The target is a bacterial GYD family protein, possibly a single domain of it. The site is a mostly helical surface with a few adjoining loop residues, and the binder is an antibody Fv.

Target sequence: MPTYVTLWKYTRDGLMDMKNTPERYEAVKKIISDAGGKLLSIYGLIGEYDVITIMEMPDEKVAASTVLRICSKGRIVSRTMTALSIDDFLKITKEV

Starting design: VH: QVQLQESGPGLVKPSQTLSLSCTVSGGSVNDGFFTWSWIRQYPGKGLEWIGYILDEDSIKYNPSLKSRITISQHTSENQFSLKLNSVTVADTAVYYCARREVIWGPADAFDIWGQGTMVTVSS VL: QSVLTQPPSASGSPGQSVTISCTGTSSDVEDLDNVSWYQHHPGKAPKLIISETDKRPSGVPDRFSGSKSGNTASLTVSGLQAEDEAEYYCSSVDNNRNTVFGGGTKLTVL

Structure prediction before any mutation:
């Protein structure tokens, strides 16, 4: 399955709802799993972004629909990147 | 439109187990954006939250009832259920099921309720 | 025991305003954060009328408003109508993330 890295940033409204974070985390794990994916890692960040997730998803349409639904209430915004394993990335760099 | 409907016996004898089901229509009980709760109202008194379920791994019970409660999800029937063991007359109430959005909806608010089902505990 | 205290009753005449209070009375709700309000007509399902302290769900008339000051939330019903006669419950979450309800207020329209 392809790997996706998403950087998340709370909006003003999202910052006002921080006490729900434990329940939100459990729900996000379930949402990704139900979509046929897997949450690999998640971290709270200090700086421009507030959260990073690393997940496997069946394809980019499933990844996009999941991220868009989470963002749909204007409480959080995101940037999503496709990611390669370090092994696959190193194989590519050998061909340059 | 999502709708919730409680079902179960109206009369239960003391010391028995109360079993209720809530059927979800117009949505999925397995939707990870929502938790599914049981709430009861005593005769002539206020509301008491019993617990919620997100899935089999994420369930929370009211601590005052925790030893007697089981909440379960039945995805194939699009239902969730309540079992309350060892009932007494004090468990006589109207029982509601209710939905709460857990991602970004109104935090800690139940936006959809069932019509309620009266359960009497009596000999 | 209710950890949120509401007056047991309130009343007003048609067209007047009534305010119902909801106060955290336990160390478990000492920092009252998000409050929701439910309207309950006997024999019907409770209806969410205020969420997140001051937000009205779609379809709720703008004569319902919510506010908070310190550890007390308030529901104000302005322009009272006969249909507003109901029981009103506040709700919040305690420090352990358990849902709690107020004891309810019976609003009478005179």
């Amino acid at each position: 399955m392809p790997t996706y890295v998403t950087l998340w940033k709370y909006t003003r409204d999202g910052l006002m709802d921080m006490k729900n974070t434990p329940e939100r985390y459990e729900a996000v794990k379930k949402i990704i799993s139900d979509a046929g994916g897997k949450l690999l890692s998640i971290y709270g960040l200090i700086g421009e972004y507030d959260v990073i997730t690393i997940m496997e998803m069946p394809d980019e349409k499933v990844a996009a629909s999941t991220v868009l639904r989470i963002c749909s209430k204007g409480r959080i915004v995101s940037r999503t990147m496709t990611a390669l394993s370090i092994d696959d990335f190193l194989k590519i760099t050998k061909e340059v | 439109q999502v709708q919730l409907q409680e079902s179960g016996p109206g009369l239960v004898k003391p010391s028995q187990t109360l079993s209720l089901s809530c059927t979800v229509s117009g949505g999925s009980v397995n939707d990870g954006f929502f938790t599914w709760s049981w709430i009861r109202q005593y005769p002539g008194k206020g509301l008491e939250w019993i617990g919620y379920i997100l899935d089999e791994d994420s369930i929370k019970y009211n601590p005052s009832l925790k030893s007697r409660i089981t909440i379960s999800q039945h995805t194939s029937e699009n239902q969730f259920s309540l079992k309350l063991n060892s009932v007494t007359v004090a468990d006589t109430a109207v029982y509601y099921c209710a939905r709460r959005e857990v991602i970004w909806g109104p935090a800690d608010a139940f936006d959809i309720w069932g019509q309620g089902t009266m359960v009497t505990v009596s000999s | 025991q209710s950890v949120l205290t509401q007056p047991p009753s309130a009343s007003g005449s048609p067209g007047q305003s009534v305010t119902i209070s909801c106060t955290g009375t336990s160390s478990d709700v000492e920092d009252l954060d998000n409050v929701s309000w439910y309207q309950h007509h006997p024999g019907k399902a409770p209806k969410l009328i205020i969420s997140e302290t001051d937000k009205r769900p779609s379809g709720v008339p703008d004569r319902f408003s919510g506010s908070k000051s310190g550890n007390t939330a308030s529901l104000t019903v302005s322009g009272l109508q006969a249909e507003d006669e109901a029981e009103y419950y506040c709700s919040s979450v305690d420090n352990n993330r358990n849902t709690v309800f107020g004891g309810g207020t019976k609003l009478t329209v005179l």

Binder residues carry H: for the heavy chain or L: for the light chain, and residues without a prefix belong to the target. Numbering runs sequentially along each chain. The site mixes basic residues such as Lys19, Arg24, Lys30, Arg69, Lys73 and Arg75 with acidic Glu23 and Glu26 and nonpolar Ala27, Ile31 and Ile70.

All structures and binding effects here are computed, not measured, and may be mistaken. Each variant is compared with the parent, the best design so far, which stays in place unless a variant is carried forward.

The first variant combines H:Asn30Asp and H:Gly32Trp in CDR-H1 with L:Glu52Tyr in CDR-L2. Predicted affinity is lower. The tryptophan lies against Lys30, Ile31 and Asp34, but the aspartate loses the hydrogen bonds that H:Asn30 makes to Lys30. The tyrosine trades a salt bridge with Arg75 for a hydrogen bond and packing. The added bulk apparently does not repay the lost polar contacts.

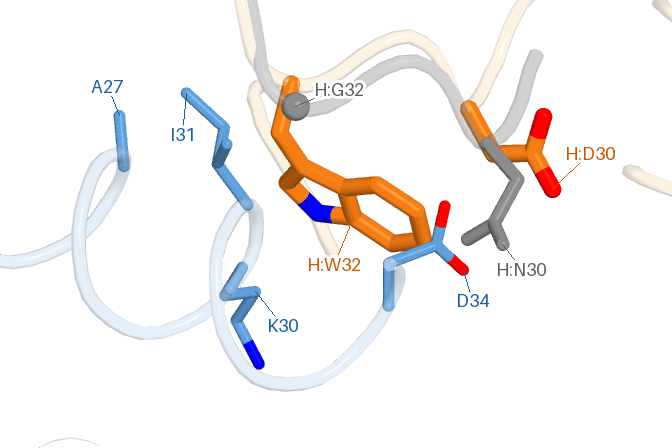
H:Gly32Trp and H:Asn30Asp near Lys30, Ile31 and Asp34, with old side chains in gray, new ones in orange and target residues in blue. Each close-up shows one of several predicted models, with close polar atoms joined by dashes; the text follows the consensus of the predictions, so the two can differ.

With H:Asp31Asn and H:Phe34Ile in CDR-H1 and L:Asp31Leu in CDR-L1, computed binding goes down sharply. The variant cannot be placed reliably on the target, so its contacts are unknown. In the parent, H:Asp31 pairs with Arg69 and L:Asp31 with Lys19, while H:Phe34 only grazes Arg69. Removing those negative charges opposite a basic surface is one plausible cause.

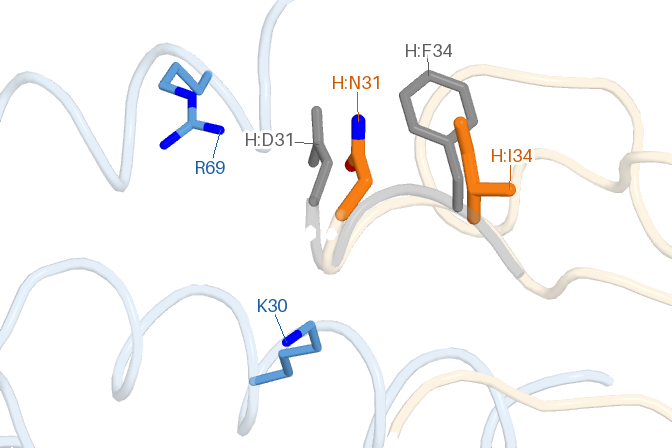
H:Asp31Asn and H:Phe34Ile beside Lys30 and Arg69.

Next come H:Phe33Gln in CDR-H1, H:Asp108Tyr in CDR-H3 and L:Asp31Tyr. Predicted affinity decreases. The phenylalanine ring rests on Ile31, Arg69 and Ile70, a largely nonpolar patch that polar glutamine hardly reaches. The light chain also gives up its L:Asp31 salt bridge to Lys19, and neither tyrosine makes more than a glancing contact.

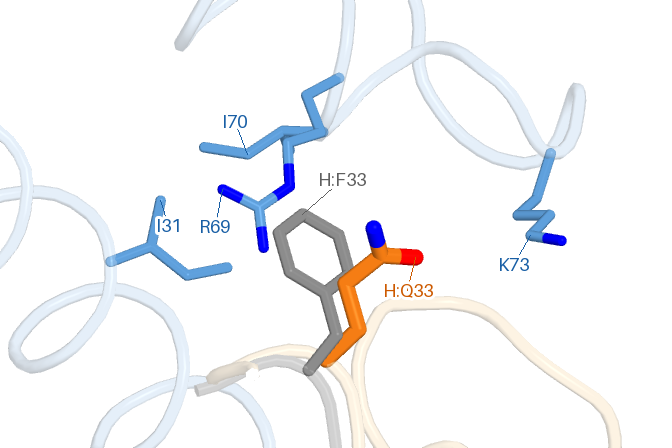
H:Phe33Gln facing Ile31, Arg69 and Ile70.

Pairing H:Phe34Leu with L:Arg97Lys in CDR-L3 makes predicted binding much weaker. No dependable model of the complex emerges. The parent's arginine hydrogen-bonds to Asn20 and pairs with Glu23, and lysine keeps the charge but not the broad guanidinium group. H:Phe34 has little target contact to lose, so any role it has may lie in supporting the loops.

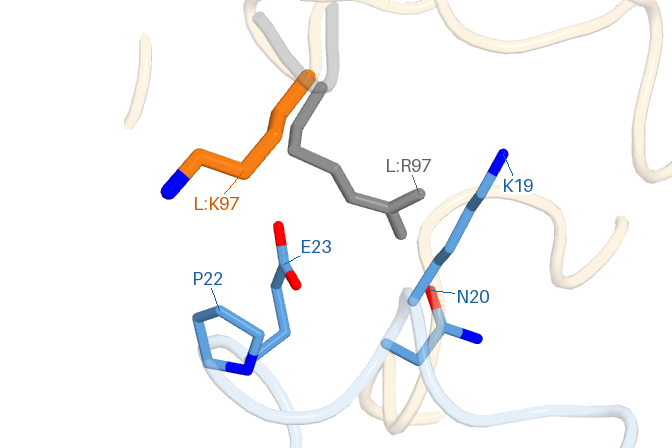
L:Arg97Lys near Lys19, Asn20 and Glu23, with the variant laid onto the parent's pose.

Another variant takes H:Asn30Tyr together with H:Tyr52Leu and H:Leu54Val in CDR-H2, and predicted affinity is far lower. Its binding geometry is too uncertain to read. The edits remove the asparagine that bonds to Lys30, a tyrosine at the edge of Glu23, and a leucine lying across Glu26, Ala27 and Lys30. Their shares cannot be separated.

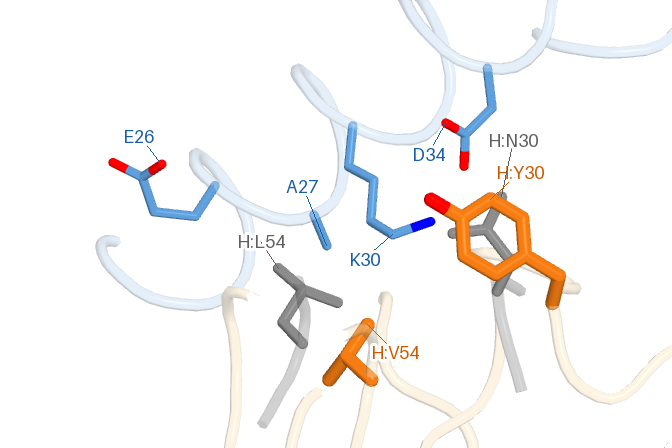
H:Leu54Val and H:Asn30Tyr along Glu26, Ala27, Lys30 and Asp34.

The combination of H:Leu54Asn and L:Arg97Met is predicted to be harmless, with no real gain. Asparagine loses most of the leucine's packing, and methionine leaves Asn20 and Glu23 to lean on Lys19. Meanwhile H:Tyr52 and H:Arg100 take up Glu23, which may compensate. Since L:Arg97 can be replaced here, suspicion for the earlier pair shifts toward H:Phe34Leu.

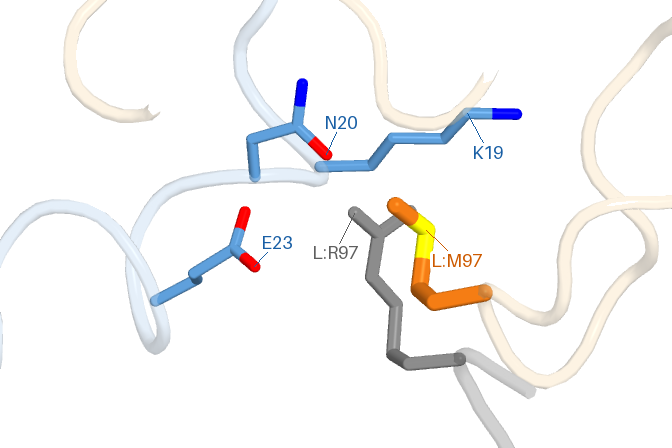
L:Arg97Met near Lys19, Asn20 and Glu23.

With H:Ala109Glu in CDR-H3 and L:Asn34His in CDR-L1, predicted affinity increases greatly, and both edits are carried forward. Neither new side chain holds a lasting contact with the target, and the old asparagine only brushes Asp17. Elsewhere H:Ile103 settles against Arg24 and L:Arg97 against Lys19. The effect may be indirect, as the edited residues' contacts do not explain it.

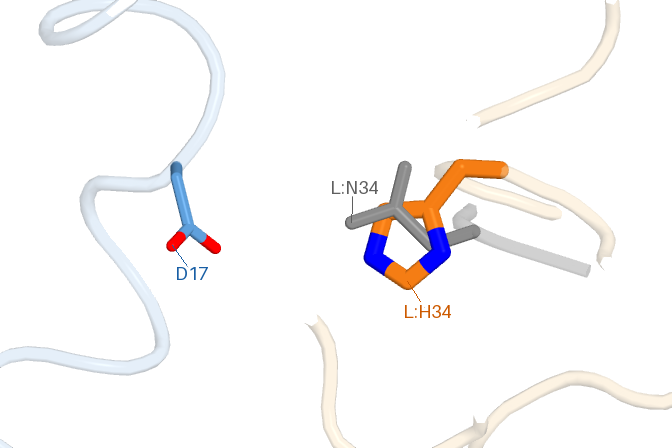
L:Asn34His near Asp17.

H:Asn30His joins L:Asp33Gln, a CDR-L1 edit, and computed binding goes down steeply. Histidine keeps the hydrogen bonds to Lys30 and even reaches Asp34. Glutamine, however, loses the aspartate's salt bridge to Lys19. That charge is the visible loss, although the larger histidine could carry a cost of its own.

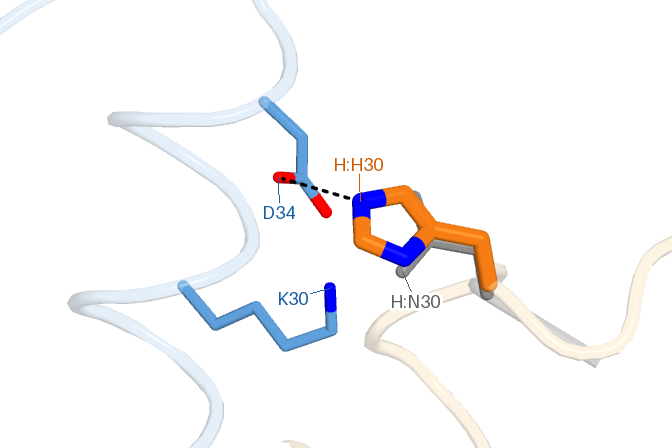
H:Asn30His beside Lys30 and Asp34.

Introducing H:Ser58Asn in CDR-H2 and H:Ala107Pro in CDR-H3 is predicted to be helpful, and this variant becomes the parent. Asparagine reaches far enough to rest against Glu26, which serine only skims. Proline sits lightly by Asn20 and Glu23, much as alanine does by Asn20, and may stiffen the loop. Either could supply the gain.

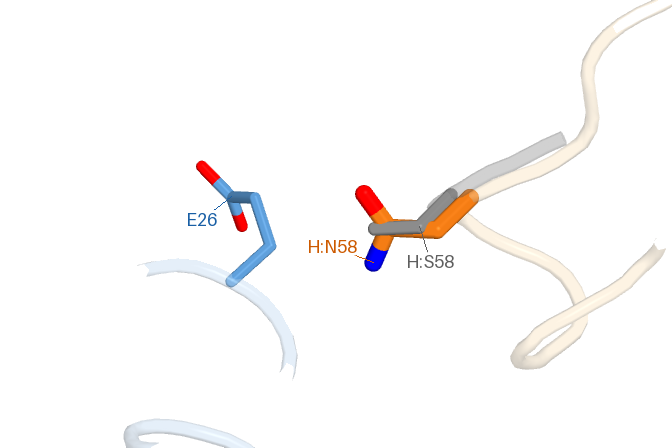
H:Ser58Asn next to Glu26.

For H:Gly32Tyr and H:Phe33Ala with the CDR-H3 edit H:Arg100Lys, predicted binding is much weaker. Tyrosine meets Lys30 and Asp34, but H:Asn30 loses its hold on Lys30. Alanine is too small to cover Ile31, Arg69 and Ile70. Lysine fails to keep the arginine's salt bridge with Glu23, and the H:Tyr52 hydrogen bond to that glutamate also disappears.

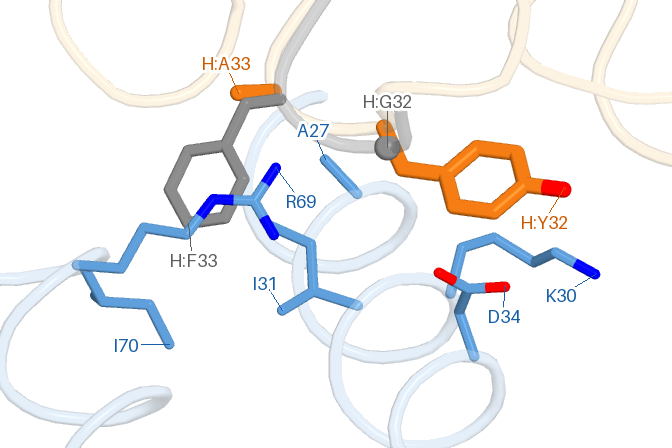
H:Gly32Tyr and H:Phe33Ala near Lys30, Ile31, Asp34, Arg69 and Ile70.

The next variant carries H:Asn30Ser and H:Gly32Ala. Predicted affinity drops a long way. Alanine adds packing against Lys30 and Ile31, but the shorter serine no longer hydrogen-bonds to Lys30. Side chains at H:32 have now repeatedly coincided with loss of those bonds, suggesting that glycine may give the loop room to approach the helix.

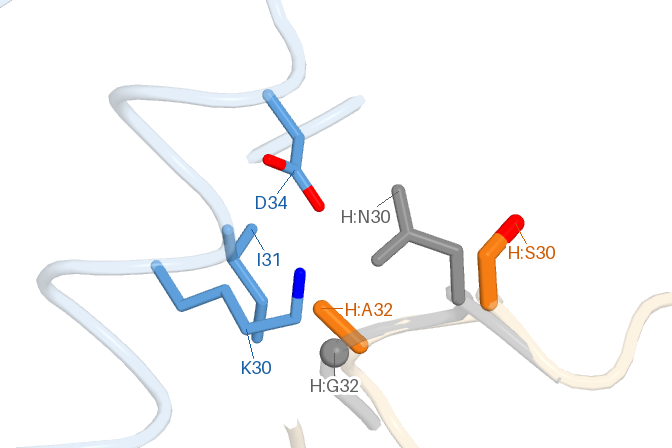
H:Gly32Ala and H:Asn30Ser beside Lys30, Ile31 and Asp34.

When H:Asn30Ser comes with H:Trp104Leu in CDR-H3, computed binding again goes far down. Serine keeps only a backbone hydrogen bond to Lys30. The tryptophan sits among Tyr10, Arg24, Lys73, Arg75 and Ile76 and bonds to the Ile70 backbone, whereas leucine manages just packing with Lys73 and a backbone bond to Arg75. With both positions changed, the loss cannot be pinned on the tryptophan.

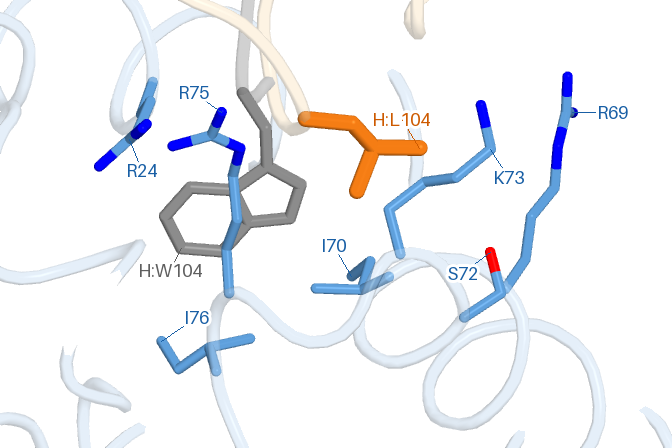
H:Trp104Leu among Arg24, Ile70, Lys73, Arg75 and Ile76.

Together, H:Phe33Trp, L:Glu52Ala and L:Arg97Tyr are predicted to be very harmful. Tryptophan covers the same patch as phenylalanine, but neighboring H:Asp31 loses its salt bridge to Arg69. Alanine removes the pairing with Arg75, and tyrosine stays against Lys19 without bonding to Asn20. The lost charge pairs are a likely cause.

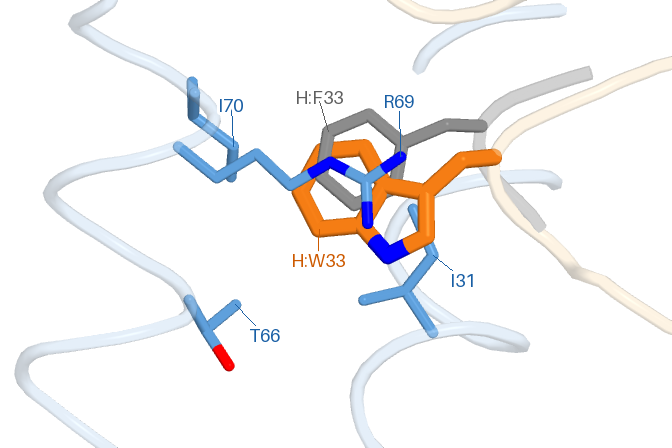
H:Phe33Trp against Ile31, Arg69 and Ile70.

A variant with H:Phe34Val, H:Leu54Lys and the CDR-H3 edit H:Ile103Val has much lower predicted affinity. The binder shifts on the target. Lysine abandons the leucine's place on Glu26, Ala27 and Lys30 to pair with Asp34, and the shorter H:Val103 keeps Arg24 but loses Ile31. H:Val34, like the phenylalanine, scarcely meets Arg69. The shift also breaks the H:Asn30 bonds and brings like charges together, including H:Asp55 and Asp34.

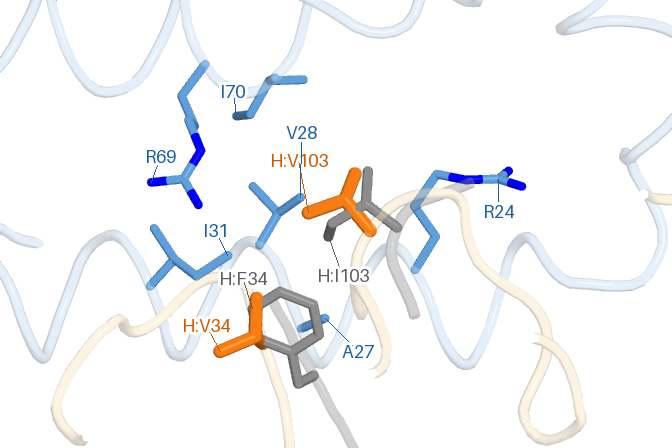
H:Ile103Val and H:Phe34Val near Arg24, Ile31 and Arg69.

With H:Phe33Leu and H:Ile103Trp, predicted affinity decreases markedly. Leucine retains Ile31 but not Arg69 or Ile70. The new tryptophan reaches Arg24, Val28, Ile70 and Ile76, while H:Trp104 loses Tyr10, Arg24 and Ile76. The adjacent rings seem to compete for the same space.

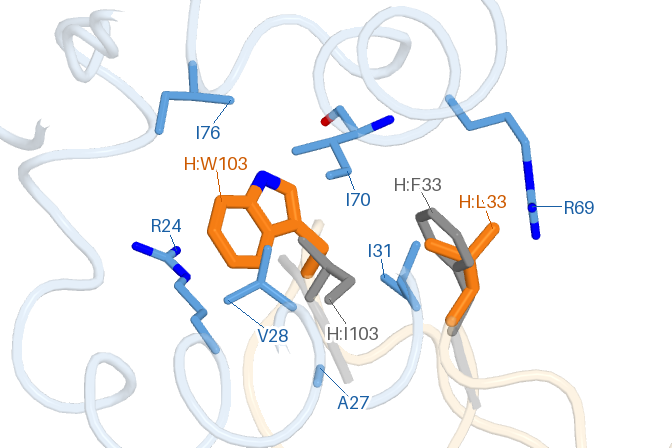
H:Ile103Trp and H:Phe33Leu near Arg24, Val28, Ile31, Ile70 and Ile76.

Now H:Asn58Arg and H:Trp104Gly are combined with L:Thr53Val in CDR-L2. Predicted binding is stronger, and all three edits are carried forward. Arginine adds a salt bridge to Glu26 and a hydrogen bond to its backbone, despite lying near positive Lys29. Glycine gives up the tryptophan's extensive packing but bonds through its backbone to Arg75, and L:53 stays off the target. H:Phe33 and H:Glu101 close in on Lys73, and H:Asp55 pairs with Lys30. The arginine, a closer fit or both may explain the gain, which shows that the tryptophan is dispensable in this setting.

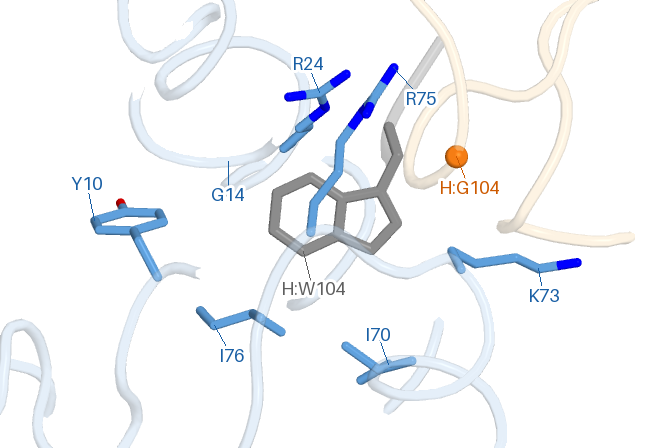
H:Trp104Gly near Tyr10, Arg24, Ile70, Lys73, Arg75 and Ile76.

After H:Phe34His and H:Pro107Leu, computed binding goes down substantially. Histidine loses even the faint contact with Arg69, and leucine lies against Glu23 where proline rests on Asn20. The H:Asn30 backbone bond to Lys30, the H:Asp31 salt bridge to Arg69 and the H:Tyr52 bond to Glu23 all vanish. Such scattered losses suggest altered loop shapes.

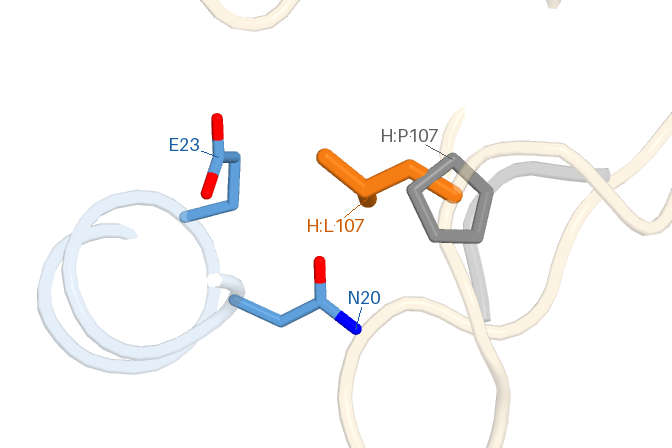
H:Pro107Leu beside Asn20 and Glu23.

The best design overall is therefore the variant that introduced H:Arg58 and H:Gly104. Relative to the start it carries H:Ser58Arg, H:Trp104Gly, H:Ala107Pro, H:Ala109Glu, L:Asn34His and L:Thr53Val. Its predicted affinity is far higher, and its interface is modelled with confidence.

Final design: VH: QVQLQESGPGLVKPSQTLSLSCTVSGGSVNDGFFTWSWIRQYPGKGLEWIGYILDEDRIKYNPSLKSRITISQHTSENQFSLKLNSVTVADTAVYYCARREVIGGPPDEFDIWGQGTMVTVSS VL: QSVLTQPPSASGSPGQSVTISCTGTSSDVEDLDHVSWYQHHPGKAPKLIISEVDKRPSGVPDRFSGSKSGNTASLTVSGLQAEDEAEYYCSSVDNNRNTVFGGGTKLTVL

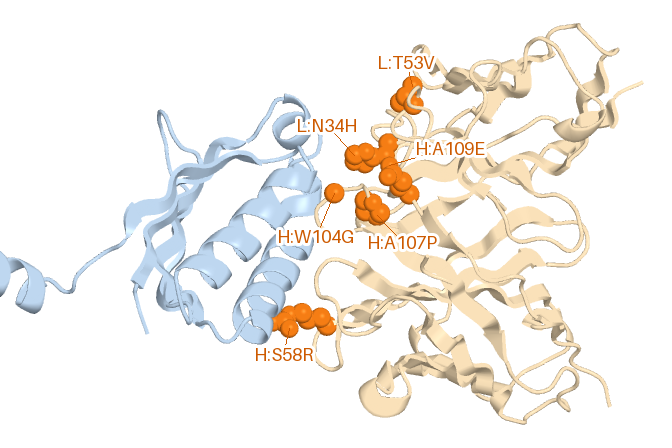
The whole final complex, with the target in pale blue, the binder in pale orange and side chains that differ from the start as orange spheres.

The predictions favor a compact nonpolar center ringed by complementary charges, though no edit was tested alone. H:Phe33 and H:Ile103 cover the patch around Ile31, and H:Asn30, with H:Gly32 nearby, hydrogen-bonds to Lys30. Acidic side chains meet the basic rim: H:Asp31 at Arg69, H:Asp55 at Lys30, H:Glu101 at Lys73 and L:Glu52 at Arg75. The target's glutamates suit arginine, with H:Arg58 at Glu26 and H:Arg100, aided by H:Tyr52, at Glu23.

In CDR-H3, the favored design uses backbone bonds to Arg24 and Arg75, with glycine at H:104 and proline at H:107. It also keeps H:Glu109 and L:His34, which arrived with the largest predicted gain, and the histidine ends up against Asp17 and Asn20. H:54 and L:97 tolerate some substitutions.

The predictions argue against replacing H:Asn30 or H:Phe33, adding a side chain at H:32, crowding H:103, or removing the aspartates near Lys19. They also favor keeping H:Phe34, since every variant that changes it has much weaker predicted binding even though it scarcely meets the target.